# Design review: a nanobody against UPF0235 protein COW06_00880

This site on the bacterial UPF0235 protein COW06_00880 poses a mixed chemical problem. An N-terminal loop rich in leucine and proline adjoins strand residues and a helix where leucines sit beside lysine and glutamate. A binder has to cover nonpolar surface without stranding charges or backbone polar groups away from water.

Target sequence: MFPSLLNPTGKTHLRIKVTTKQPKTEYINTLDDGTIKIRLKAVPEKGKANEELIRFLAKELGVKKDTIEVISGATDTVKLVRIG

Starting nanobody (VHH): QVQLQESGGGLVQPGGSLRLSCAASGFTSGGTYMSWVRQAPGEGREWVSSIAVTFGLTYYADSVKGRFTIARDNVKNTLYLLMDSLKSDDTAVYYCAKLRIDYDRGRTDVYWGQGTQVTVSS

Structure prediction before any mutation:
């Protein structure tokens, strides 16, 4: 259930640049073009980075993991992610 | 304990500008969103704008898009609403709110400020 009075959690598309094998999973900053930079502890292989990214986004945006889909760049450092 | 205190409301002419502030104390990190909600006399509360705490993603009601800007100062832990091109229908009490959403636990905690009056009148 979305809290529509307080937060319009409709569909959102995010452009995200990830850096893997980092000491901590964390948000870094958002570039002028809207790209969100995130560090991940996960290694870049076998979908591990994408899985960790999805968990991090779900927690930080307060949404279910199954509403998050990497729609482009699954094997790239720059990813397009749809939420909703 | 979270405490939210709004300020910056007042009387302004149509077409004018105003900046609202919301000073947050108590919790430091751990919010999911901060929001502005307004209530005109005799009406229900209307969502105005939100910012995602971690990523700084901003969201606006259609009625305010292009005129209002939500911003957060991470150093001062202060939320702002920059209101331009004000109209008489923007007259309302404006409330700041902080949301902590934990979907896995089925929990949403909402903390409200006391409100600040904005009046747009010639």
């Amino acid at each position: 259930m979305f809290p529509s009075l307080l937060n319009p959690t409709g569909k959102t598309h995010l452009r995200i640049k990830v850096t893997t094998k980092q000491p901590k999973t964390e948000y870094i900053n958002t570039l002028d073009d809207g790209t969100i930079k995130i560090r991940l502890k996960a290694v870049p292989e076998k979908g591990k980075a994408n899985e960790e990214l999805i968990r991090f986004l779900a927690k930080e945006l307060g949404v279910k993991k199954d509403t998050i889909e990497v729609i482009s760049g699954a094997t790239d450092t720059v990813k397009l992610v749809r939420i909703g | 304990q979270v405490q939210l205190q709004e300020s910056g409301g007042g009387l302004v002419q149509p077409g004018g500008s105003l900046r609202l502030s919301c000073a947050a104390s108590g919790f430091t990190s751990g919010g999911t969103y901060m929001s502005w909600v307004r209530q005109a006399p005799g009406e229900g509360r209307e969502w105005v704008s939100s910012i995602a705490v971690t990523f700084g993603l901003t969201y606006y009601a259609d009625s305010v898009k292009g005129r209002f800007t939500i911003a957060r100062d991470n150093v001062k832990n202060t939320l702002y609403l920059l209101m331009d091109s004000l109209k008489s229908d923007d007259t309302a009490v404006y409330y700041c709110a902080k949301l902590r959403i934990d979907y896995d636990r089925g929990r949403t905690d909402v903390y409200w400020g006391q409100g600040t009056q904005v009046t747009v009148s010639s």

All structures and binding outcomes here are computed rather than measured. Numbering runs sequentially along each chain and follows no antibody scheme. Residues belong to the binder unless marked as the target's.

In the starting model, CDR2's F55 lies among target Y27, I36, F56, L57, E60 and L61. CDR1's Y33 hydrogen-bonds to the backbone of target L61, while framework W47 covers target L5, L6 and P8. Each candidate is built on and compared with the reference, the best design so far.

## S50→Q and Y103→K

The binder with S50→Q and Y103→K should bind less avidly than the reference. In CDR2, Q50 replaces a glancing contact with target P8 by a hydrogen bond to the backbone of target N7. In CDR3, Y103 rests on target K64, whereas K103 rests on target A58. Trading an aromatic ring for a positive charge near target lysines may outweigh the new bond.

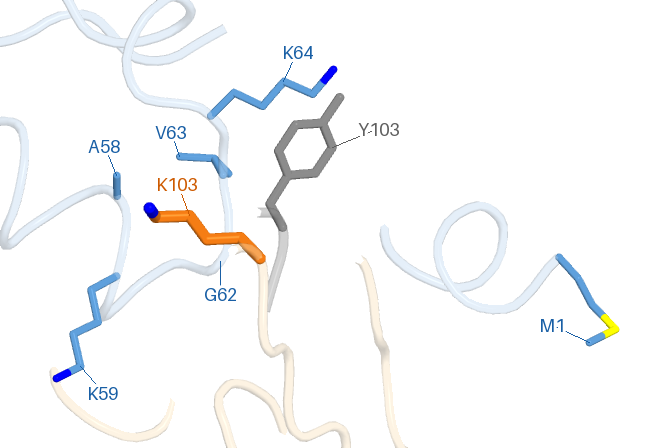
Y103→K near target A58, K59 and K64, with the old side chain gray, the new one orange and target residues blue. Throughout, dashed lines are the polar contacts of just the one model drawn; the text follows the consensus of the predictions, so the two can differ.

## S35→D and A97→K

S35→D with A97→K makes predicted binding far weaker. S35 in CDR1 and A97 in CDR3 only graze target L6, and the candidate cannot be placed reliably. Larger, charged side chains plausibly suit this leucine's surroundings poorly.

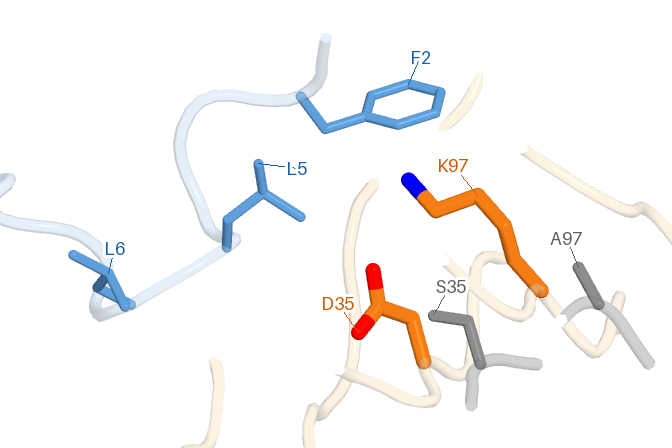
S35→D and A97→K near target F2, L5 and L6.

## T32→S and Y59→V

For T32→S with Y59→V, the prediction is sharply reduced binding. In the reference, CDR1's T32 touches target L61 and CDR2's Y59 lies against target P8. No dependable binding mode emerges. Both substitutions remove packing surface, so either could be responsible.

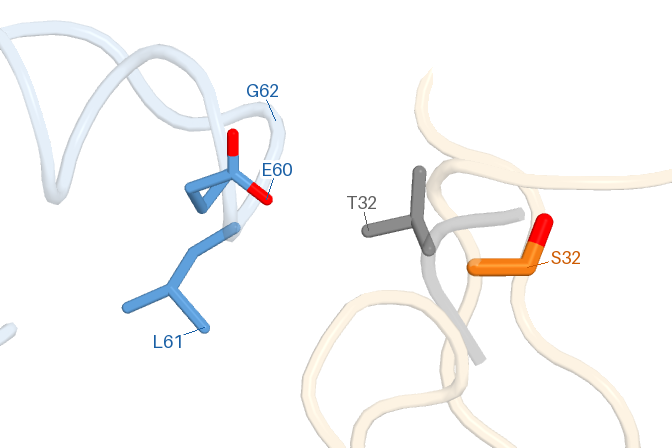
T32→S near target E60, L61 and G62.

## Y33→G and Y103→F

Consider Y33→G with Y103→F, which is expected to worsen binding greatly. The pose is uncertain, but glycine cannot supply Y33's side-chain bond to the backbone of target L61. F103 keeps the ring that meets target K64, making position 33 the likelier cause, though this is not isolated.

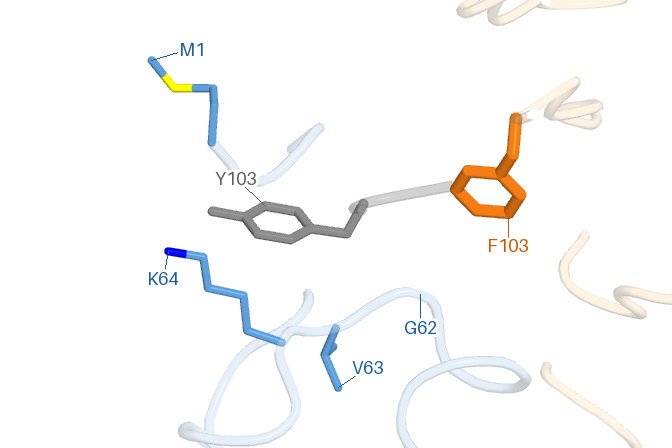
Y103→F, laid onto the reference pose, near target G62, V63 and K64.

## T54→A and L99→M

With T54→A and L99→M, the binder should bind about as avidly as the reference, which stays in place. In CDR2, A54 still touches target E60 but loses threonine's hydrogen bond to it and the packing on target Y27. In CDR3, M99 meets target F2 instead of target P3 and L6. T32 leaves target L61, while a new backbone-to-backbone bond between G31 and target E60 may offset the losses.

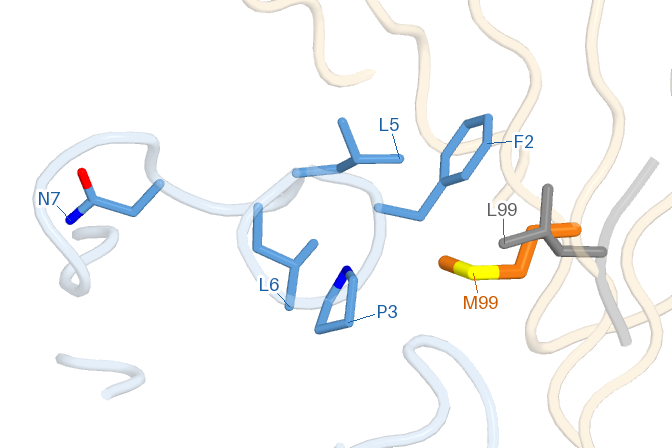
L99→M near target F2, P3 and L6.

## S35→R and A52→P

S35→R with A52→P makes modelled binding much weaker. The small original residues lightly touch target L6 and L61, respectively, and the candidate has no trustworthy pose. Arginine may crowd the target's loop, or proline may distort CDR2.

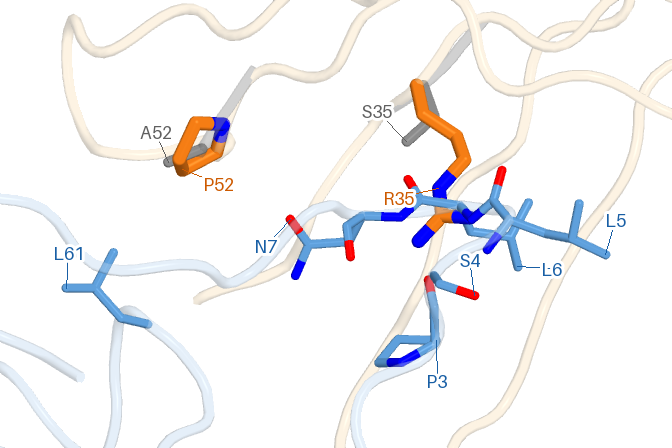
S35→R and A52→P, laid onto the reference pose, near target L5, L6 and L61.

## Y33→T and L99→F

For Y33→T with L99→F, the prediction is essentially unchanged binding, and neither is kept. T33 preserves the bond to the backbone of target L61 and adds contact with target L6, suggesting that a smaller hydroxyl-bearing residue can serve. F99 gives up target P3 and L6 and merely brushes target F2. As the pose shifts, V37 and W47 reach target F2, and T32 trades packing on target L61 for a backbone bond with target E60.

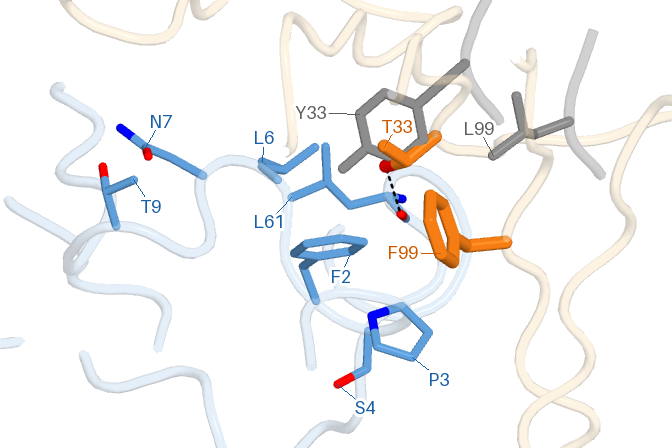
Y33→T and L99→F near target F2, L6 and L61.

## L57→Y and A97→L

Consider L57→Y with A97→L, which is predicted to worsen binding. In the reference, CDR2's L57 sits against target L14 and A97 skims target L6. Both replacements are bulkier and may fit poorly, but the pose is too uncertain to show the cause.

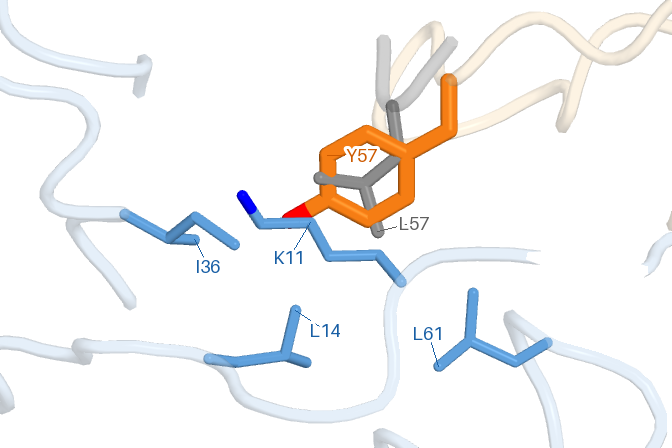
L57→Y near target L14, I36 and L61.

## A52→H and G106→Y

The binder with A52→H and G106→Y should bind more avidly, and it becomes the reference. Where alanine scarcely reaches target L61, H52 packs against target E60 and L61 and hydrogen-bonds to that glutamate's backbone. CDR3 position 106 makes no lasting contact before or after, so histidine's polar ring is the likelier contributor.

Elsewhere, V37 gains target L5 and the T54 backbone bonds to target Y27. Y103 moves from target K64 to target A58, and T32 loses target L61.

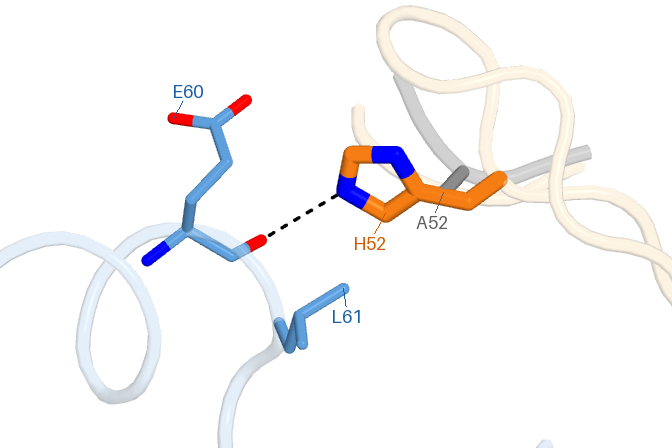
A52→H near target E60 and L61.

## S35→R and Y103→L

S35→R with Y103→L makes computed binding far weaker, with no reliable pose. In the new reference, S35 hydrogen-bonds to the backbone of target L5 and Y103 covers target A58 and K59. Arginine again accompanies a large loss, consistent with limited room at 35, although removing the ring at 103 may also matter.

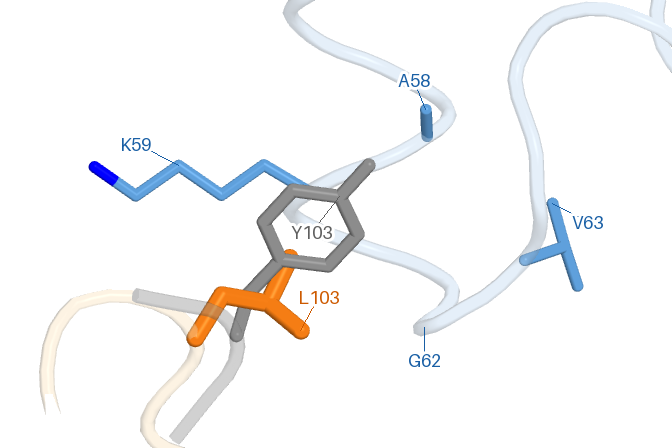
Y103→L, laid onto the reference pose, near target A58, K59 and G62.

## F55→Y and Y59→D

For F55→Y with Y59→D, the prediction is reduced binding. Y55 keeps most of phenylalanine's neighbors, exchanges target F56 for target L14 and hydrogen-bonds to target E60. D59 stays on target P8 and bonds to target T9.

The pose shifts, bringing binder L57 onto target T12, L61 and I83. Meanwhile V37 loses target L5, W47 loses target N7, and the T54 backbone releases target Y27. The new bonds may not repay these losses and the cost of burying polar groups.

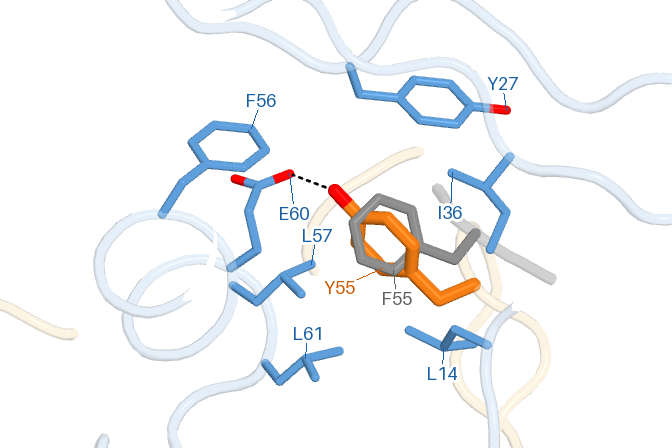
F55→Y near target Y27, I36, E60 and L61.

## L99→F and D104→V

Consider L99→F with D104→V, which is expected to worsen binding. L99's packing on target L6 gives way to a faint contact with target L5. V104 loses aspartate's salt bridge to target K59 and finds no steady partner, and Y103 leaves target A58. Since F99 is tolerated alongside T33, the missing charge pair is a reasonable suspect.

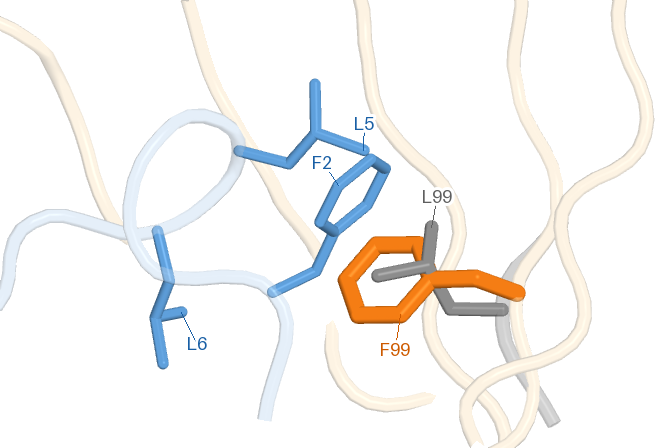
L99→F near target F2, L5 and L6.

## Y33→L and L99→Q

The binder with Y33→L and L99→Q should bind far less avidly than the reference, and its placement is unresolved. Both original residues contact target L6, and Y33 also packs against target L61 and bonds to its backbone. Leucine cannot make that side-chain bond, while glutamine may be too polar beside target L6.

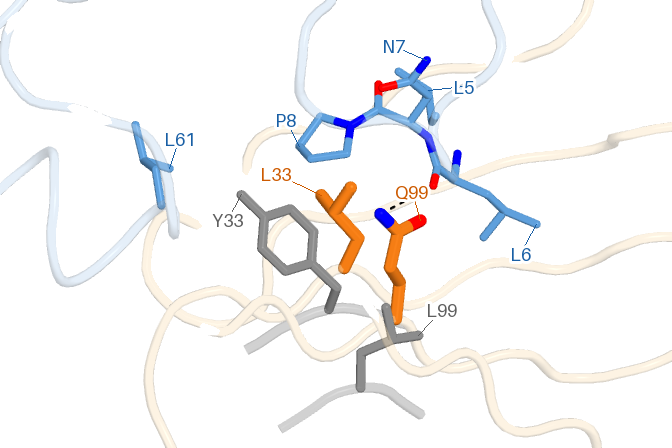
Y33→L and L99→Q near target L5, L6 and L61.

## Y33→E and L99→I

Y33→E with L99→I makes predicted binding much weaker. The same contacts with target L6 and L61 are at stake, and no convincing pose appears. Isoleucine remains nonpolar, so suspicion falls mainly on glutamate, which would bring charge among leucines. The altered branching at 99 cannot be excluded.

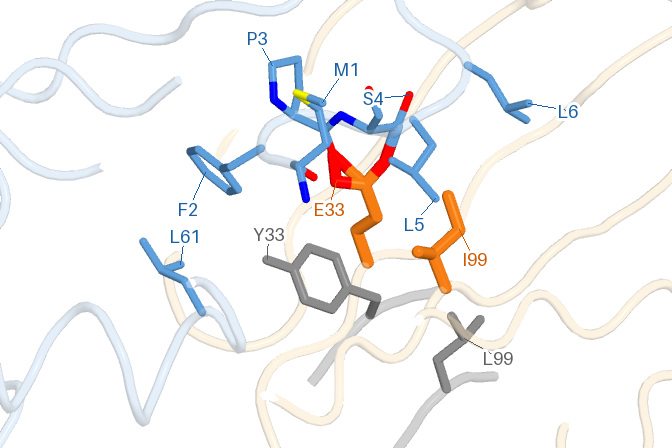
Y33→E and L99→I near target L5, L6 and L61.

## H52→I and T108→M

For H52→I with T108→M, the prediction is greatly reduced binding, without a settled pose. Isoleucine lacks the flat ring that meets target E60 and L61 and cannot reproduce its bond to the target backbone. CDR3's T108 only grazes target F2, so the loss more plausibly comes from position 52.

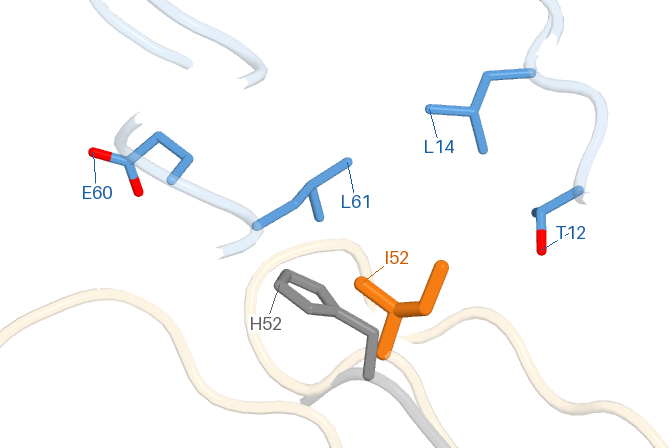
H52→I near target L14, E60 and L61.

## G30→S and T54→R

Consider G30→S with T54→R, which is predicted to improve binding and becomes the reference. In CDR1, S30 hydrogen-bonds to target E60, where glycine has no steady contact. R54 retains the packing and backbone bond with target Y27, adds a bond from its backbone to target T30, and forms a salt bridge with target E60.

H52 also gains a bond to the side chain of target E60, and F55 reaches target L14. Surrounding the carboxylate with donors and a positive charge probably explains the gain, though the substitutions' shares cannot be separated.

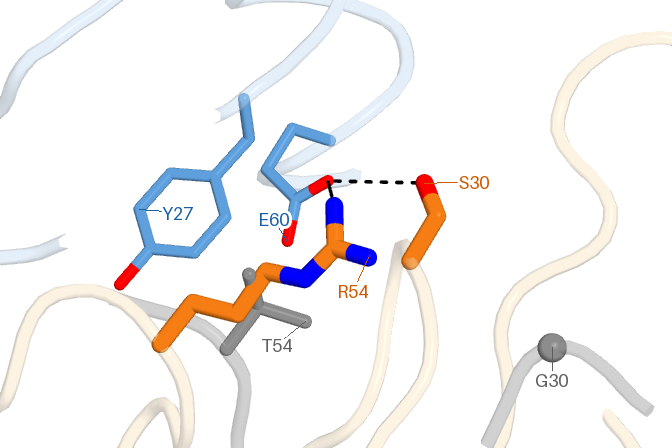
G30→S and T54→R near target Y27 and E60.

## F55→M and T108→S

The binder with F55→M and T108→S should bind less avidly than the reference. M55 keeps target Y27, I36 and E60 but loses target L14, L57 and L61, suggesting that a flexible chain fills this space less well than a ring. S108 trades packing on target F2 for a bond to the backbone of target M1.

In the shifted pose, Y33 moves from target L6 to target F2, and W47 from target L5 to target P8. R45 picks up target L5, while S35 loses its bond there.

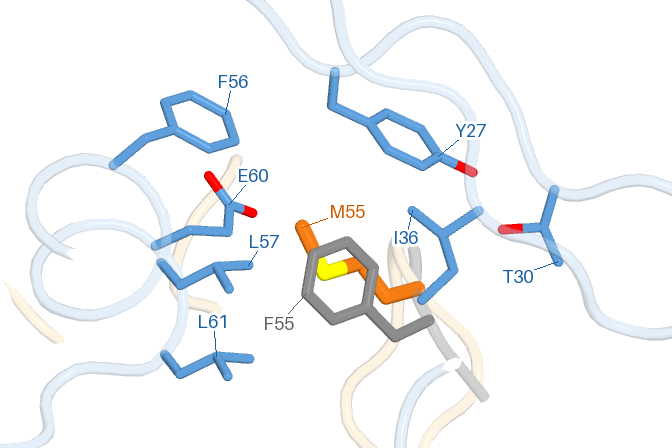
F55→M near target Y27, I36, L57 and L61.

## The resulting design

The best design carries G30→S, A52→H, T54→R and G106→Y. It is predicted to bind far better than the starting nanobody, and its interface is modelled with confidence.

Final sequence: QVQLQESGGGLVQPGGSLRLSCAASGFTSSGTYMSWVRQAPGEGREWVSSIHVRFGLTYYADSVKGRFTIARDNVKNTLYLLMDSLKSDDTAVYYCAKLRIDYDRYRTDVYWGQGTQVTVSS

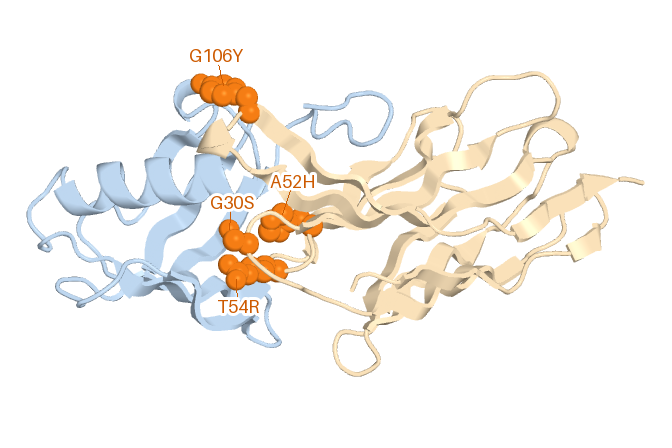
The final complex, with the target pale blue, the binder pale orange and the side chains that differ from the start as orange spheres.

## What this target wants

Because every candidate pairs substitutions, preferences at single positions remain inferences. Around target E60, the predictions favor hydrogen-bond donors and positive charge, supplied by S30, H52 and R54. Beside them, they favor a nonpolar aromatic ring at 55, lying among target L14, Y27, I36, L57 and L61. Position 33 appears to need a hydroxyl for the backbone of target L61, from tyrosine or threonine.

Along the target's N-terminal loop, the models favor small polar residues at 35 and 50, which bond to the backbone of target L5. W47, L99, V110 and W112 cover that leucine, and position 99 can tolerate methionine or phenylalanine in some pairings. Retaining binder L57 on target L14, Y59 on target P8, Y103 on the target helix and acidic D104 opposite target K59 is also favored. Y106 has no demonstrated role.

The predictions argue against charge at 35, extra bulk at 97, loss of the hydroxyl at 33, proline or isoleucine at 52, and tyrosine or methionine at 55. They favor new hydrogen bonds when the main nonpolar packing survives alongside them.